The starting design is a nanobody that sits against a largely helical surface of a DUF7344 domain-containing protein from Halopelagius.

Target sequence: MAVPTQRITEELISPADLTEDEYYRLLSDERRRIVLQTLTDLELPLSVSELAREVAERETESDAGASVPEIRSVETDLHHVHLPLLDDHGIVEYDWQANHIRRS

Starting nanobody: QVQLVQSGGGLVQAGGSLRLSCAASVRDFSYYFFGWYRQAPGKQRELVADITLRGRTRYADSGKGRFTISRDNAKNTVYLQMNRLKPEDTAVYYCHAVNDGANPSYAWGQGTQVTVSS

A model of the two together, with the target as the first chain:
Amino acid sequence: MAVPTQRITEELISPADLTEDEYYRLLSDERRRIVLQTLTDLELPLSVSELAREVAERETESDAGASVPEIRSVETDLHHVHLPLLDDHGIVEYDWQANHIRRS
Amino acid sequence: QVQLVQSGGGLVQAGGSLRLSCAASVRDFSYYFFGWYRQAPGKQRELVADITLRGRTRYADSGKGRFTISRDNAKNTVYLQMNRLKPEDTAVYYCHAVNDGANPSYAWGQGTQVTVSS
């Protein structure tokens, strides 16, 4: 059942204009799905540090990993991979100089 | 694994121009997000410019109006055109690539020295 992923997508992606291929690629990565769910659950704006902490906590609760991810490692991944990608698709506004994430 | 091979750096006088190139050894170049970073001695590596899958560009304030990032999907190459160079632009410049797939990762080029003499 992929209901949480579909609901997250509908809430965040409604203002975004994605092709079917873009949609599936965005949802193809486990960490990115957790990022999207976290952004749906929390009030924006958020700092990258706040988001990284929440993502790391949710990954720790996951059955997928045995180790606790370091918050700095998650921050690095968010900065280089996930936030620029979500910003490019209009899902969030990522201010990489201020390290803030705002609703698109 | 993405392999990034950089070229185009060197010594240039203030006011001059350089074009940095970054050739990527990948099959699906169009699925990559690219950036240029730089690191001056004693400073942290900082983003200079990036270009997304859709071709959108962002620039750090330090190079705004002087630097242009571009990508050529046919040649699997990313460029940074740097105009009106200043001594403050002296740094090692690194190409950066990110794929957006199911197991995303990022890679760095080997670095190229840019030295701007006053």
């Amino acid at each position: 059942m992929a209901v949480p992923t579909q609901r997250i997508t509908e809430e965040l992606i409604s203002p975004a204009d994605l092709t079917e291929d873009e949609y599936y690629r965005l949802l193809s990565d486990e960490r990115r799905r957790i990022v999207l769910q976290t952004l749906t659950d929390l009030e924006l704006p958020l700092s990258v540090s706040e988001l990284a902490r929440e993502v790391a906590e949710r990954e720790t609760e996951s059955d997928a990993g045995a180790s606790v991810p370091e918050i700095r490692s998650v921050e690095t991944d968010l900065h280089h991979v996930h936030l620029p990608l979500l910003d490019d698709h209009g899902i969030v506004e990522y201010d990489w100089q201020a390290n803030h994430i705002r609703r698109s | 694994q993405v392999q990034l091979v950089q070229s185009g750096g060197g010594l240039v006088q203030a006011g001059g121009s350089l074009r940095l190139s970054c050739a990527a050894s990948v099959r699906d170049f169009s699925y990559y997000f690219f950036g240029w970073y730089r690191q001056a001695p004693g400073k942290q590596r900082e983003l200079v410019a990036d270009i997304t899958l859709r071709g959108r560009t962002r620039y750090a304030d330090s190079g705004k109006g002087r630097f242009t990032i571009s990508r050529d999907n046919a040649k699997n190459t990313v460029y940074l055109q740097m105009n009106r160079l200043k001594p403050e632009d002296t740094a090692v410049y690194y190409c950066h690539a990110v794929n957006d797939g199911a197991n995303p990762s990022y890679a760095w080029g080997q670095g190229t020295q840019v030295t701007v003499s006053s």

Numbering runs sequentially along each chain rather than by an antibody scheme. All structures and binding outcomes here are computed, and none has been checked by experiment.

The nanobody's CDR2 faces the target's acidic Glu22, Asp87 and Asp88. CDR1 rests on target Arg25 and Pro84, while CDR3 stretches from target Arg25 and Arg32 to His80 and Val81. Framework residues also meet the target's His80 and Trp96. Every substitution is in the nanobody, and each mutant is built on and compared with the current lead, initially this design.

The first mutant has arginine in place of His96, which packs on target His80, and asparagine in place of Asp100, which forms a salt bridge with target Arg25. Predicted affinity is about level, and the lead stays. Arg96 hydrogen-bonds to His80, while Asn100 loses the bridge but keeps its backbone bond to target Arg32. The bridge may be dispensable, or the new bond may compensate.

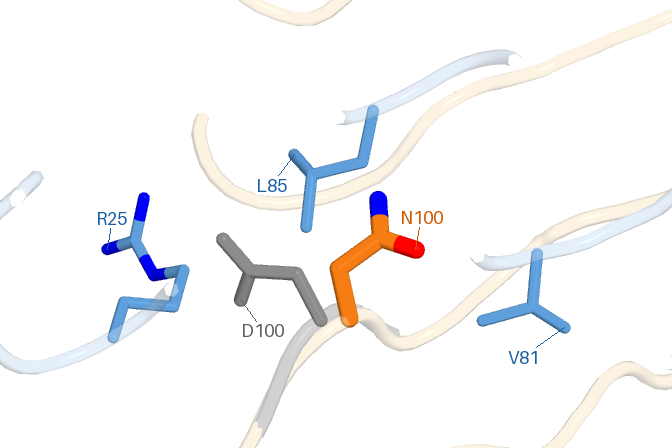
Asparagine in place of Asp100 near target Arg25, Val81 and Leu85, with the old side chain gray, the new one orange and target residues blue. In every panel, a dashed line is a polar contact in that particular model; the text goes by what most predictions agree on, which may be fewer bonds.

Next come phenylalanine in place of Arg54, glycine in place of Arg56 and phenylalanine in place of Gly101. The arginines engage the target's Asp17, Glu22, Asp87 and Asp88, and the glycine's backbone bonds to target Arg32. These changes yield a far looser predicted binder, with no reliable placement. Removing positive charge opposite an acidic patch is a plausible cause, as is crowding at 101.

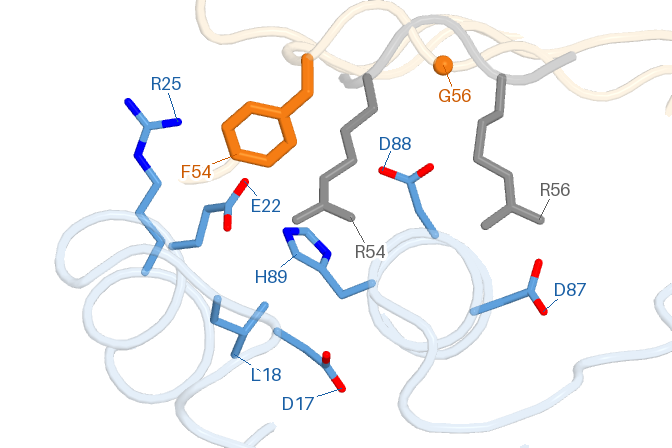
Phenylalanine at 54 and glycine at 56, with target Glu22, Asp87 and Asp88.

Another mutant puts histidine in place of Tyr32, which has no steady contact, threonine in place of Gly101 and serine in place of Ala102, which bonds to and packs on target Ser28. It is predicted to bind far more tightly and becomes the current lead. Ser102 hydrogen-bonds to the target's Asp29 and His82 and packs on its Arg31, whereas Thr101 only grazes the surface and His32 stays clear. CDR2 gains packing, and the nanobody's Tyr37 and His96 leave target His80. The serine hydroxyl looks useful, but the three substitutions share the credit.

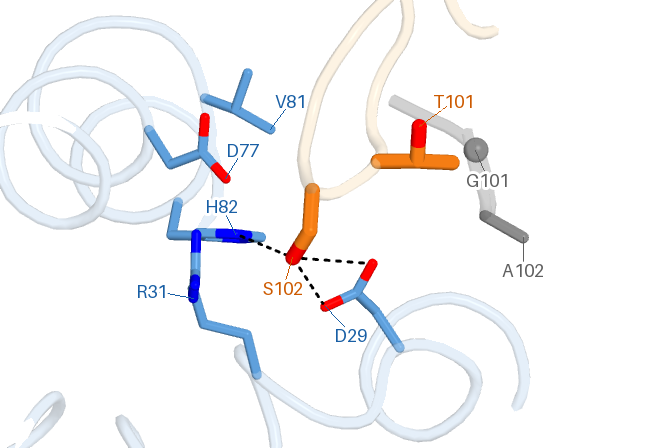
Serine at 102 and threonine at 101 near target Asp29, Arg31 and His82, with the old binder laid onto the new pose.

Glycine in place of Tyr31 and serine in place of Asp100 alter two partners of target Arg25, and threonine in place of Arg54 alters the partner of target Glu22. With these introduced, predicted affinity falls steeply, and the pose shifts. Thr54 bonds to target Asp88 but no longer reaches Asp17 or Glu22, and Arg25 is almost abandoned. The shorter side chains probably cannot span these gaps.

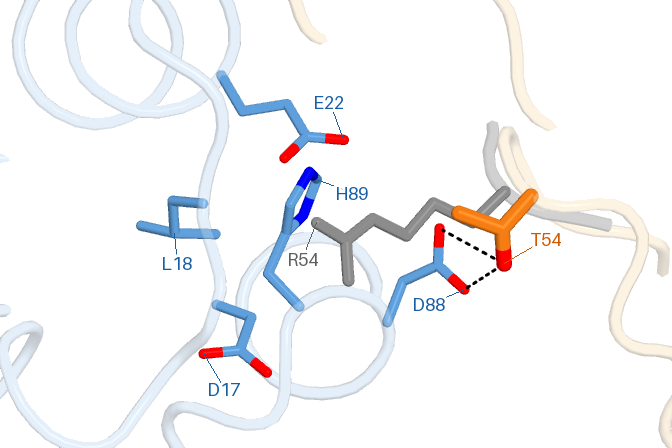
Threonine in place of Arg54, with target Asp17, Glu22 and Asp88.

Aspartate in place of Ser30, which has no steady contact, comes with glycine in place of Thr101, which brushes the target's Asp29, Val81 and His82. Given this pair, much diminished binding is expected. Asp30 finds no partner, Ser102 loses its backbone bond to Asp29, and CDR2 loses some packing. Threonine may help by shaping the loop, which glycine leaves flexible, although the added charge could also matter.

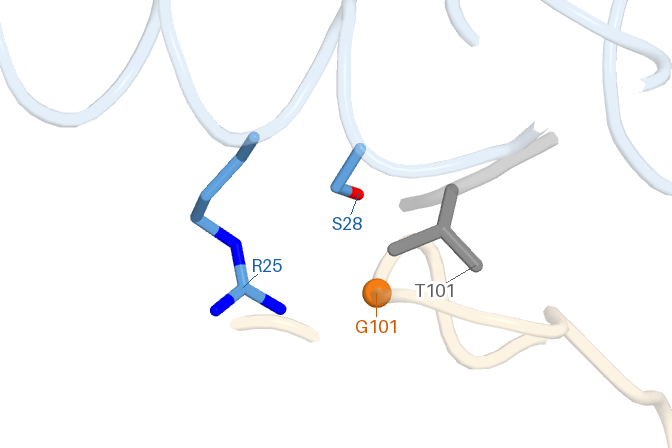
Glycine in place of Thr101 near target Arg25 and Ser28, with the old binder laid onto the new pose.

Histidine in place of Arg56 and tryptophan in place of Asp100 change the residues that form salt bridges with target Asp87 and Arg25, respectively. The prediction is a large loss of affinity, without a dependable pose. Since asparagine was tolerated at 100, the indole's bulk or the lost charge at 56 seems the likelier cause.

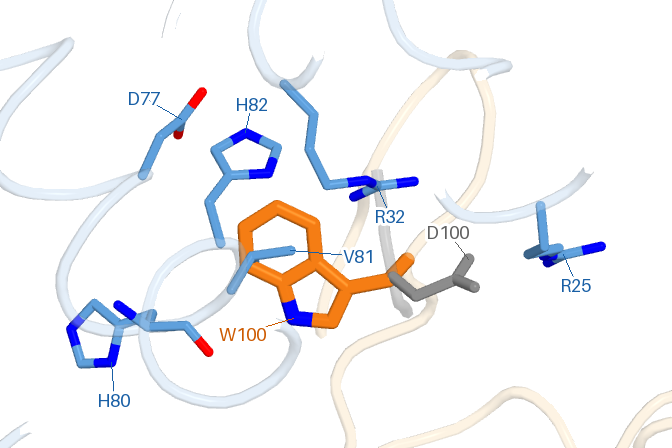
Tryptophan in place of Asp100 near target Arg25, Arg32 and Val81, overlaid on the lead's pose.

Serine in place of Thr52, which hydrogen-bonds to target Asp88, is paired with lysine in place of Arg58, which packs on target Trp96. The resulting binder is predicted to be roughly equivalent to the current lead, which is retained. Both contacts survive, presumably because serine keeps the hydroxyl and lysine can still lie against the indole.

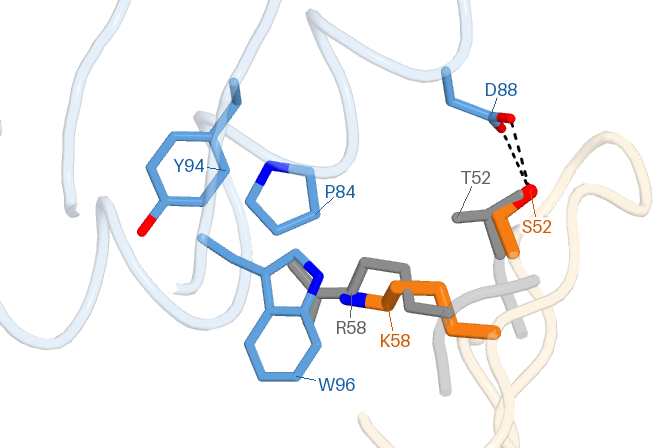
Serine at 52 and lysine at 58, with target Asp88 and Trp96.

The following mutant carries aspartate in place of Tyr31 and tryptophan in place of Thr101, along with tryptophan in place of Arg56 and tyrosine in place of Arg58. The old residues touch the target's Arg25, Val81, Asp87 and Trp96, in that order. Binding is predicted to be far looser, and no convincing complex forms. Added bulk and lost positive charge are both suspects.

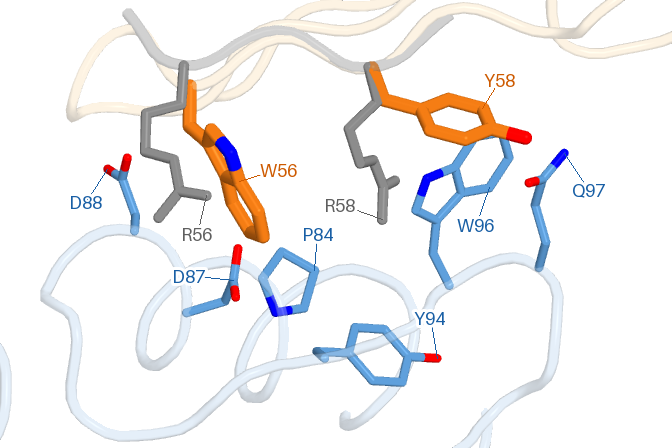
Tryptophan at 56 and tyrosine at 58 near target Asp87 and Trp96, overlaid on the lead's pose.

Valine in place of Thr52 and alanine in place of Arg54 change two partners of target Asp88, while phenylalanine in place of Tyr106 changes a residue skimming target Thr76 and His80. Modelled affinity drops sharply, and the pose becomes uncertain. Valine has threonine's shape without its hydroxyl, and alanine cannot bridge to target Glu22, so lost polar bonds are a likely explanation.

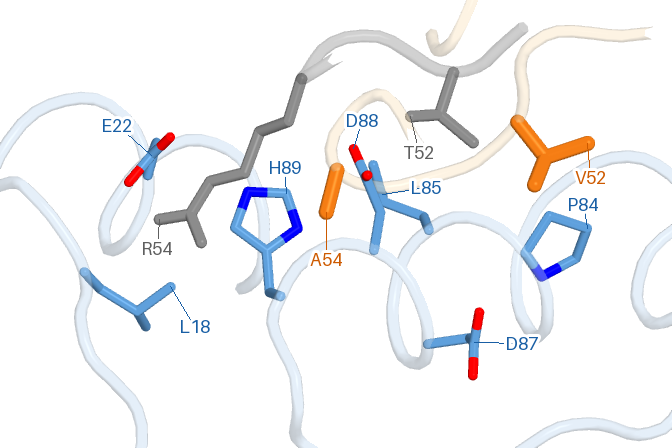
Alanine at 54 and valine at 52 near target Glu22 and Asp88, overlaid on the lead's pose.

Lysine in place of Arg56, the partner of target Asp87 and Asp88, comes with proline in place of Asn99, which grazes target Val81. Improved binding is expected, and this mutant becomes the current lead. Lys56 keeps the bridge to Asp87, Pro99 still makes little contact, and the nanobody's Tyr106 now packs on target His80. Proline may stiffen CDR3, but neither substitution is tested alone.

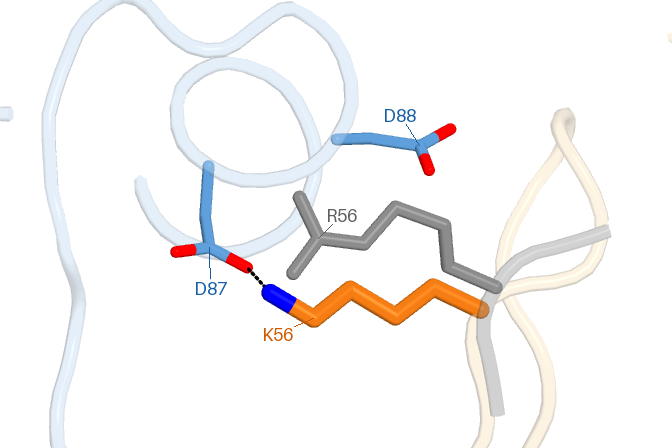
Lysine in place of Arg56, with target Asp87 and Asp88.

Asparagine in place of Thr52, at target Asp88, joins tyrosine in place of Val98 and arginine in place of Thr101, both lightly touching target Val81. Predicted affinity suffers a large loss, with no trustworthy pose. Each new side chain is larger, so crowding is possible.

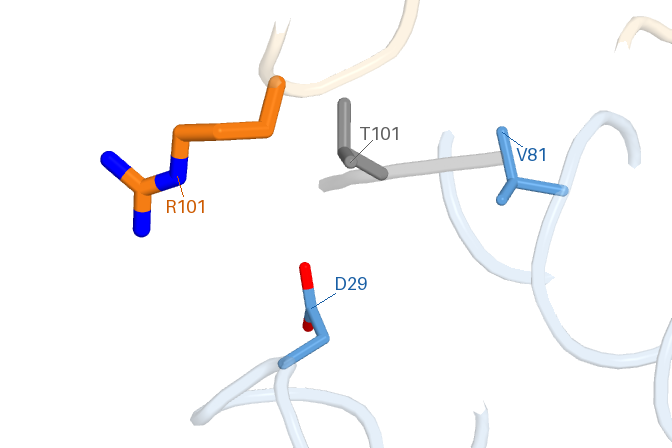
Arginine in place of Thr101 near target Asp29 and Val81, overlaid on the lead's pose.

Phenylalanine in place of Leu53, which packs on target Leu85, accompanies valine in place of Thr101, isoleucine in place of Ser102 and lysine in place of Pro104. Those CDR3 residues meet the target's Asp29, Arg31, Val81 and His82. The set yields a far looser predicted binder whose position is unresolved. Isoleucine cannot make serine's side-chain hydrogen bonds, which may be part of the reason.

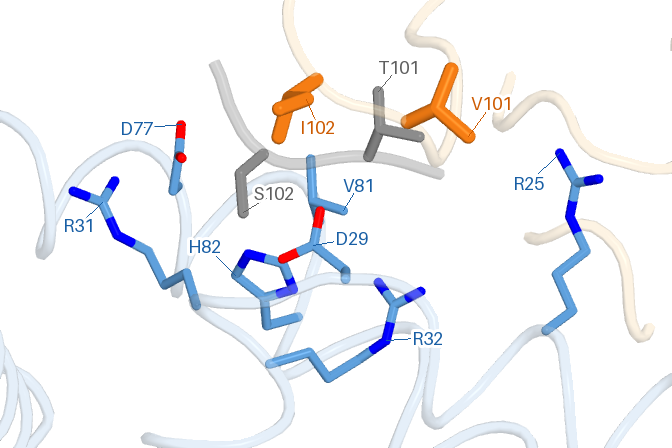
Isoleucine at 102 and valine at 101 near target Asp29, Arg31 and His82, overlaid on the lead's pose.

Threonine in place of Tyr31, tyrosine in place of Leu53 and valine in place of Pro99 change the residues at target Arg25, Leu85 and Val81, respectively. The mutant is predicted to bind far more loosely. Tyr53 keeps the packing and adds a hydrogen bond to target His89, but Thr31 and Val99 hold no steady contact, and Arg54 and Asp100 lose backbone bonds to the target. The new bond apparently cannot offset these losses.

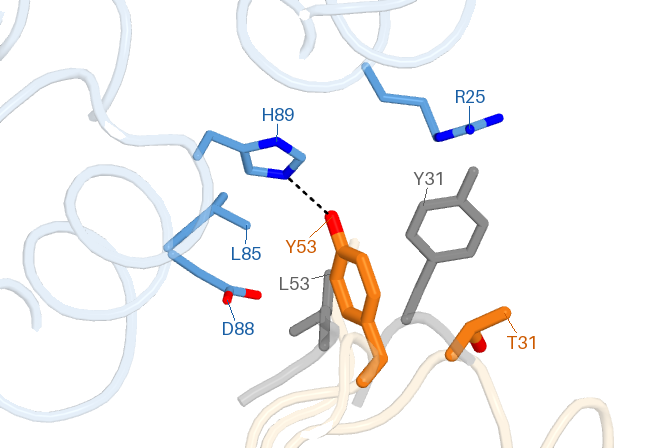
Tyrosine at 53 and threonine at 31, with target Arg25, Leu85 and His89.

Leucine in place of Phe33 alters the residue covering the target's Val81, Pro84 and Leu85. With it come serine in place of Asp100, asparagine in place of Ser102 and phenylalanine in place of Tyr106, positions that touch target Arg25, Asp29 and His80, respectively. Computed affinity falls steeply. Leu33 scarcely reaches the surface, Ser100 loses the salt bridge, and Asn102 leaves target Asp29 and His82 for Ser28. Weaker nonpolar packing and polar anchoring probably both contribute.

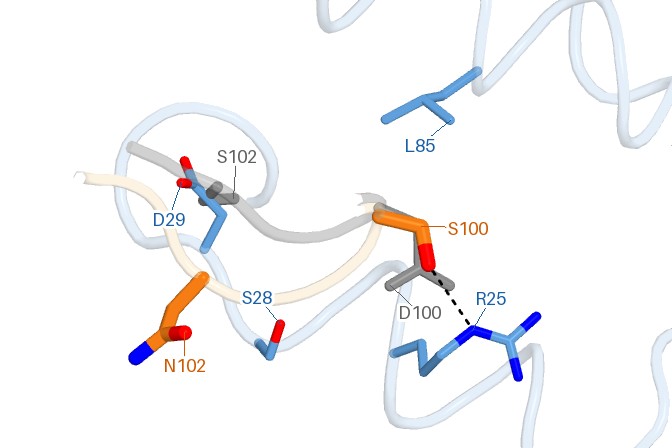
Asparagine at 102 and serine at 100 near target Arg25, Ser28 and Asp29, with the old binder laid onto the new pose.

Threonine in place of Ser102, bonded to target Asp29 and His82, is combined with serine in place of Pro104, which packs on target Val81. Binding is expected to be essentially unaltered, and the lead stays. Thr102 reproduces serine's contacts, suggesting that a small hydroxyl side chain is what counts. Ser104 loses its packing, perhaps offset by Tyr106 gaining contacts with target Thr76 and Asp77.

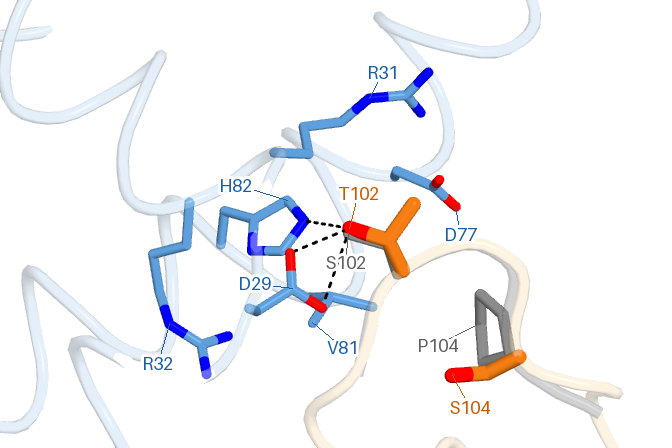
Threonine at 102 and serine at 104, with target Asp29, Val81 and His82.

Aspartate in place of Thr52, arginine in place of Lys56 and aspartate in place of Asn103 change the partners of the target's Asp88, Asp87 and Asp77, respectively. The forecast is a large loss of affinity, with no settled pose. Arginine served at 56 in earlier leads, so suspicion falls on the new acids, especially Asp52, which would face a like charge where a hydroxyl donated a hydrogen bond.

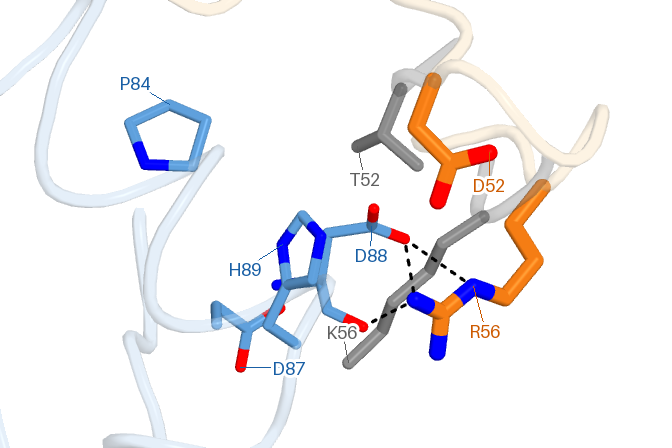
Arginine at 56 and aspartate at 52 near target Asp87 and Asp88, overlaid on the lead's pose.

A further mutant has leucine in place of Val98, arginine in place of Pro99, aspartate in place of Asn103 and glutamine in place of Tyr106. The old 98 and 99 graze target Val81, 103 bonds through its backbone to target Asp77, and 106 packs on target His80. The combination yields a tighter predicted binder and becomes the current lead. Leu98 takes over the packing on His80 as Gln106 lets go. Asp103 keeps the backbone bond, which further implicates Asp52 in the previous mutant. Arg99 lies near the like charge of target Arg25, so the contacts explain the gain only in part.

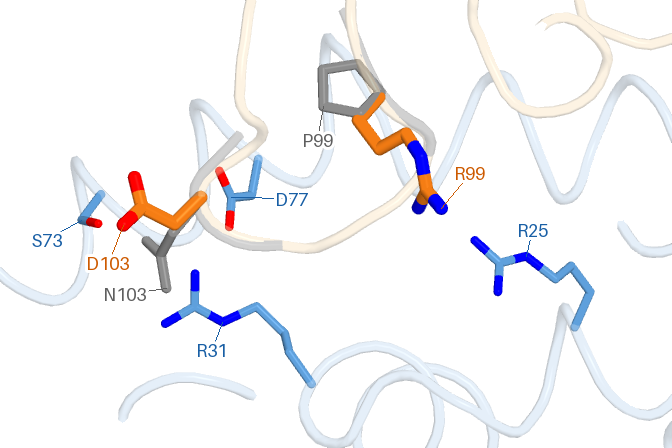
Aspartate at 103 and arginine at 99, with target Arg25, Arg31 and Asp77.

This last mutant is the best overall, with a confidently modelled interface and far better predicted binding than the start. It differs from the start by His32, Lys56, Leu98, Arg99, Thr101, Ser102, Asp103 and Gln106.

Final nanobody: QVQLVQSGGGLVQAGGSLRLSCAASVRDFSYHFFGWYRQAPGKQRELVADITLRGKTRYADSGKGRFTISRDNAKNTVYLQMNRLKPEDTAVYYCHALRDTSDPSQAWGQGTQVTVSS

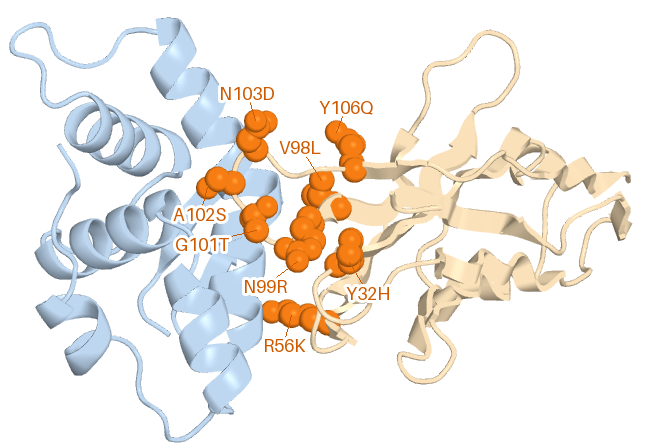
The whole final complex, with the target pale blue, the nanobody pale orange and side chains that differ from the start as orange spheres.

Because substitutions came in groups, preferences at single positions remain inferences. Against the target's acidic patch, the predictions favor a small hydroxyl at nanobody position 52 for Asp88, arginine at 54 for Glu22, and lysine or arginine at 56 for Asp87. In CDR3 they favor serine or threonine at 102 for target Asp29 and His82, preceded by threonine at 101. Target Arg25 is well served by the nanobody's Tyr31 and Asp100, although asparagine at 100 was tolerated. Nonpolar packing comes from Phe33 and Leu53 around target Pro84 and Leu85, Leu98 on target His80, and the long arginine or lysine at 58 on target Trp96.

The predictions disfavor mutants that strip positive charge from 54 or 56, put an acid at 52, shrink the aromatics at 31 or 33, remove the hydroxyl at 102, or crowd 100 and 101 with large side chains.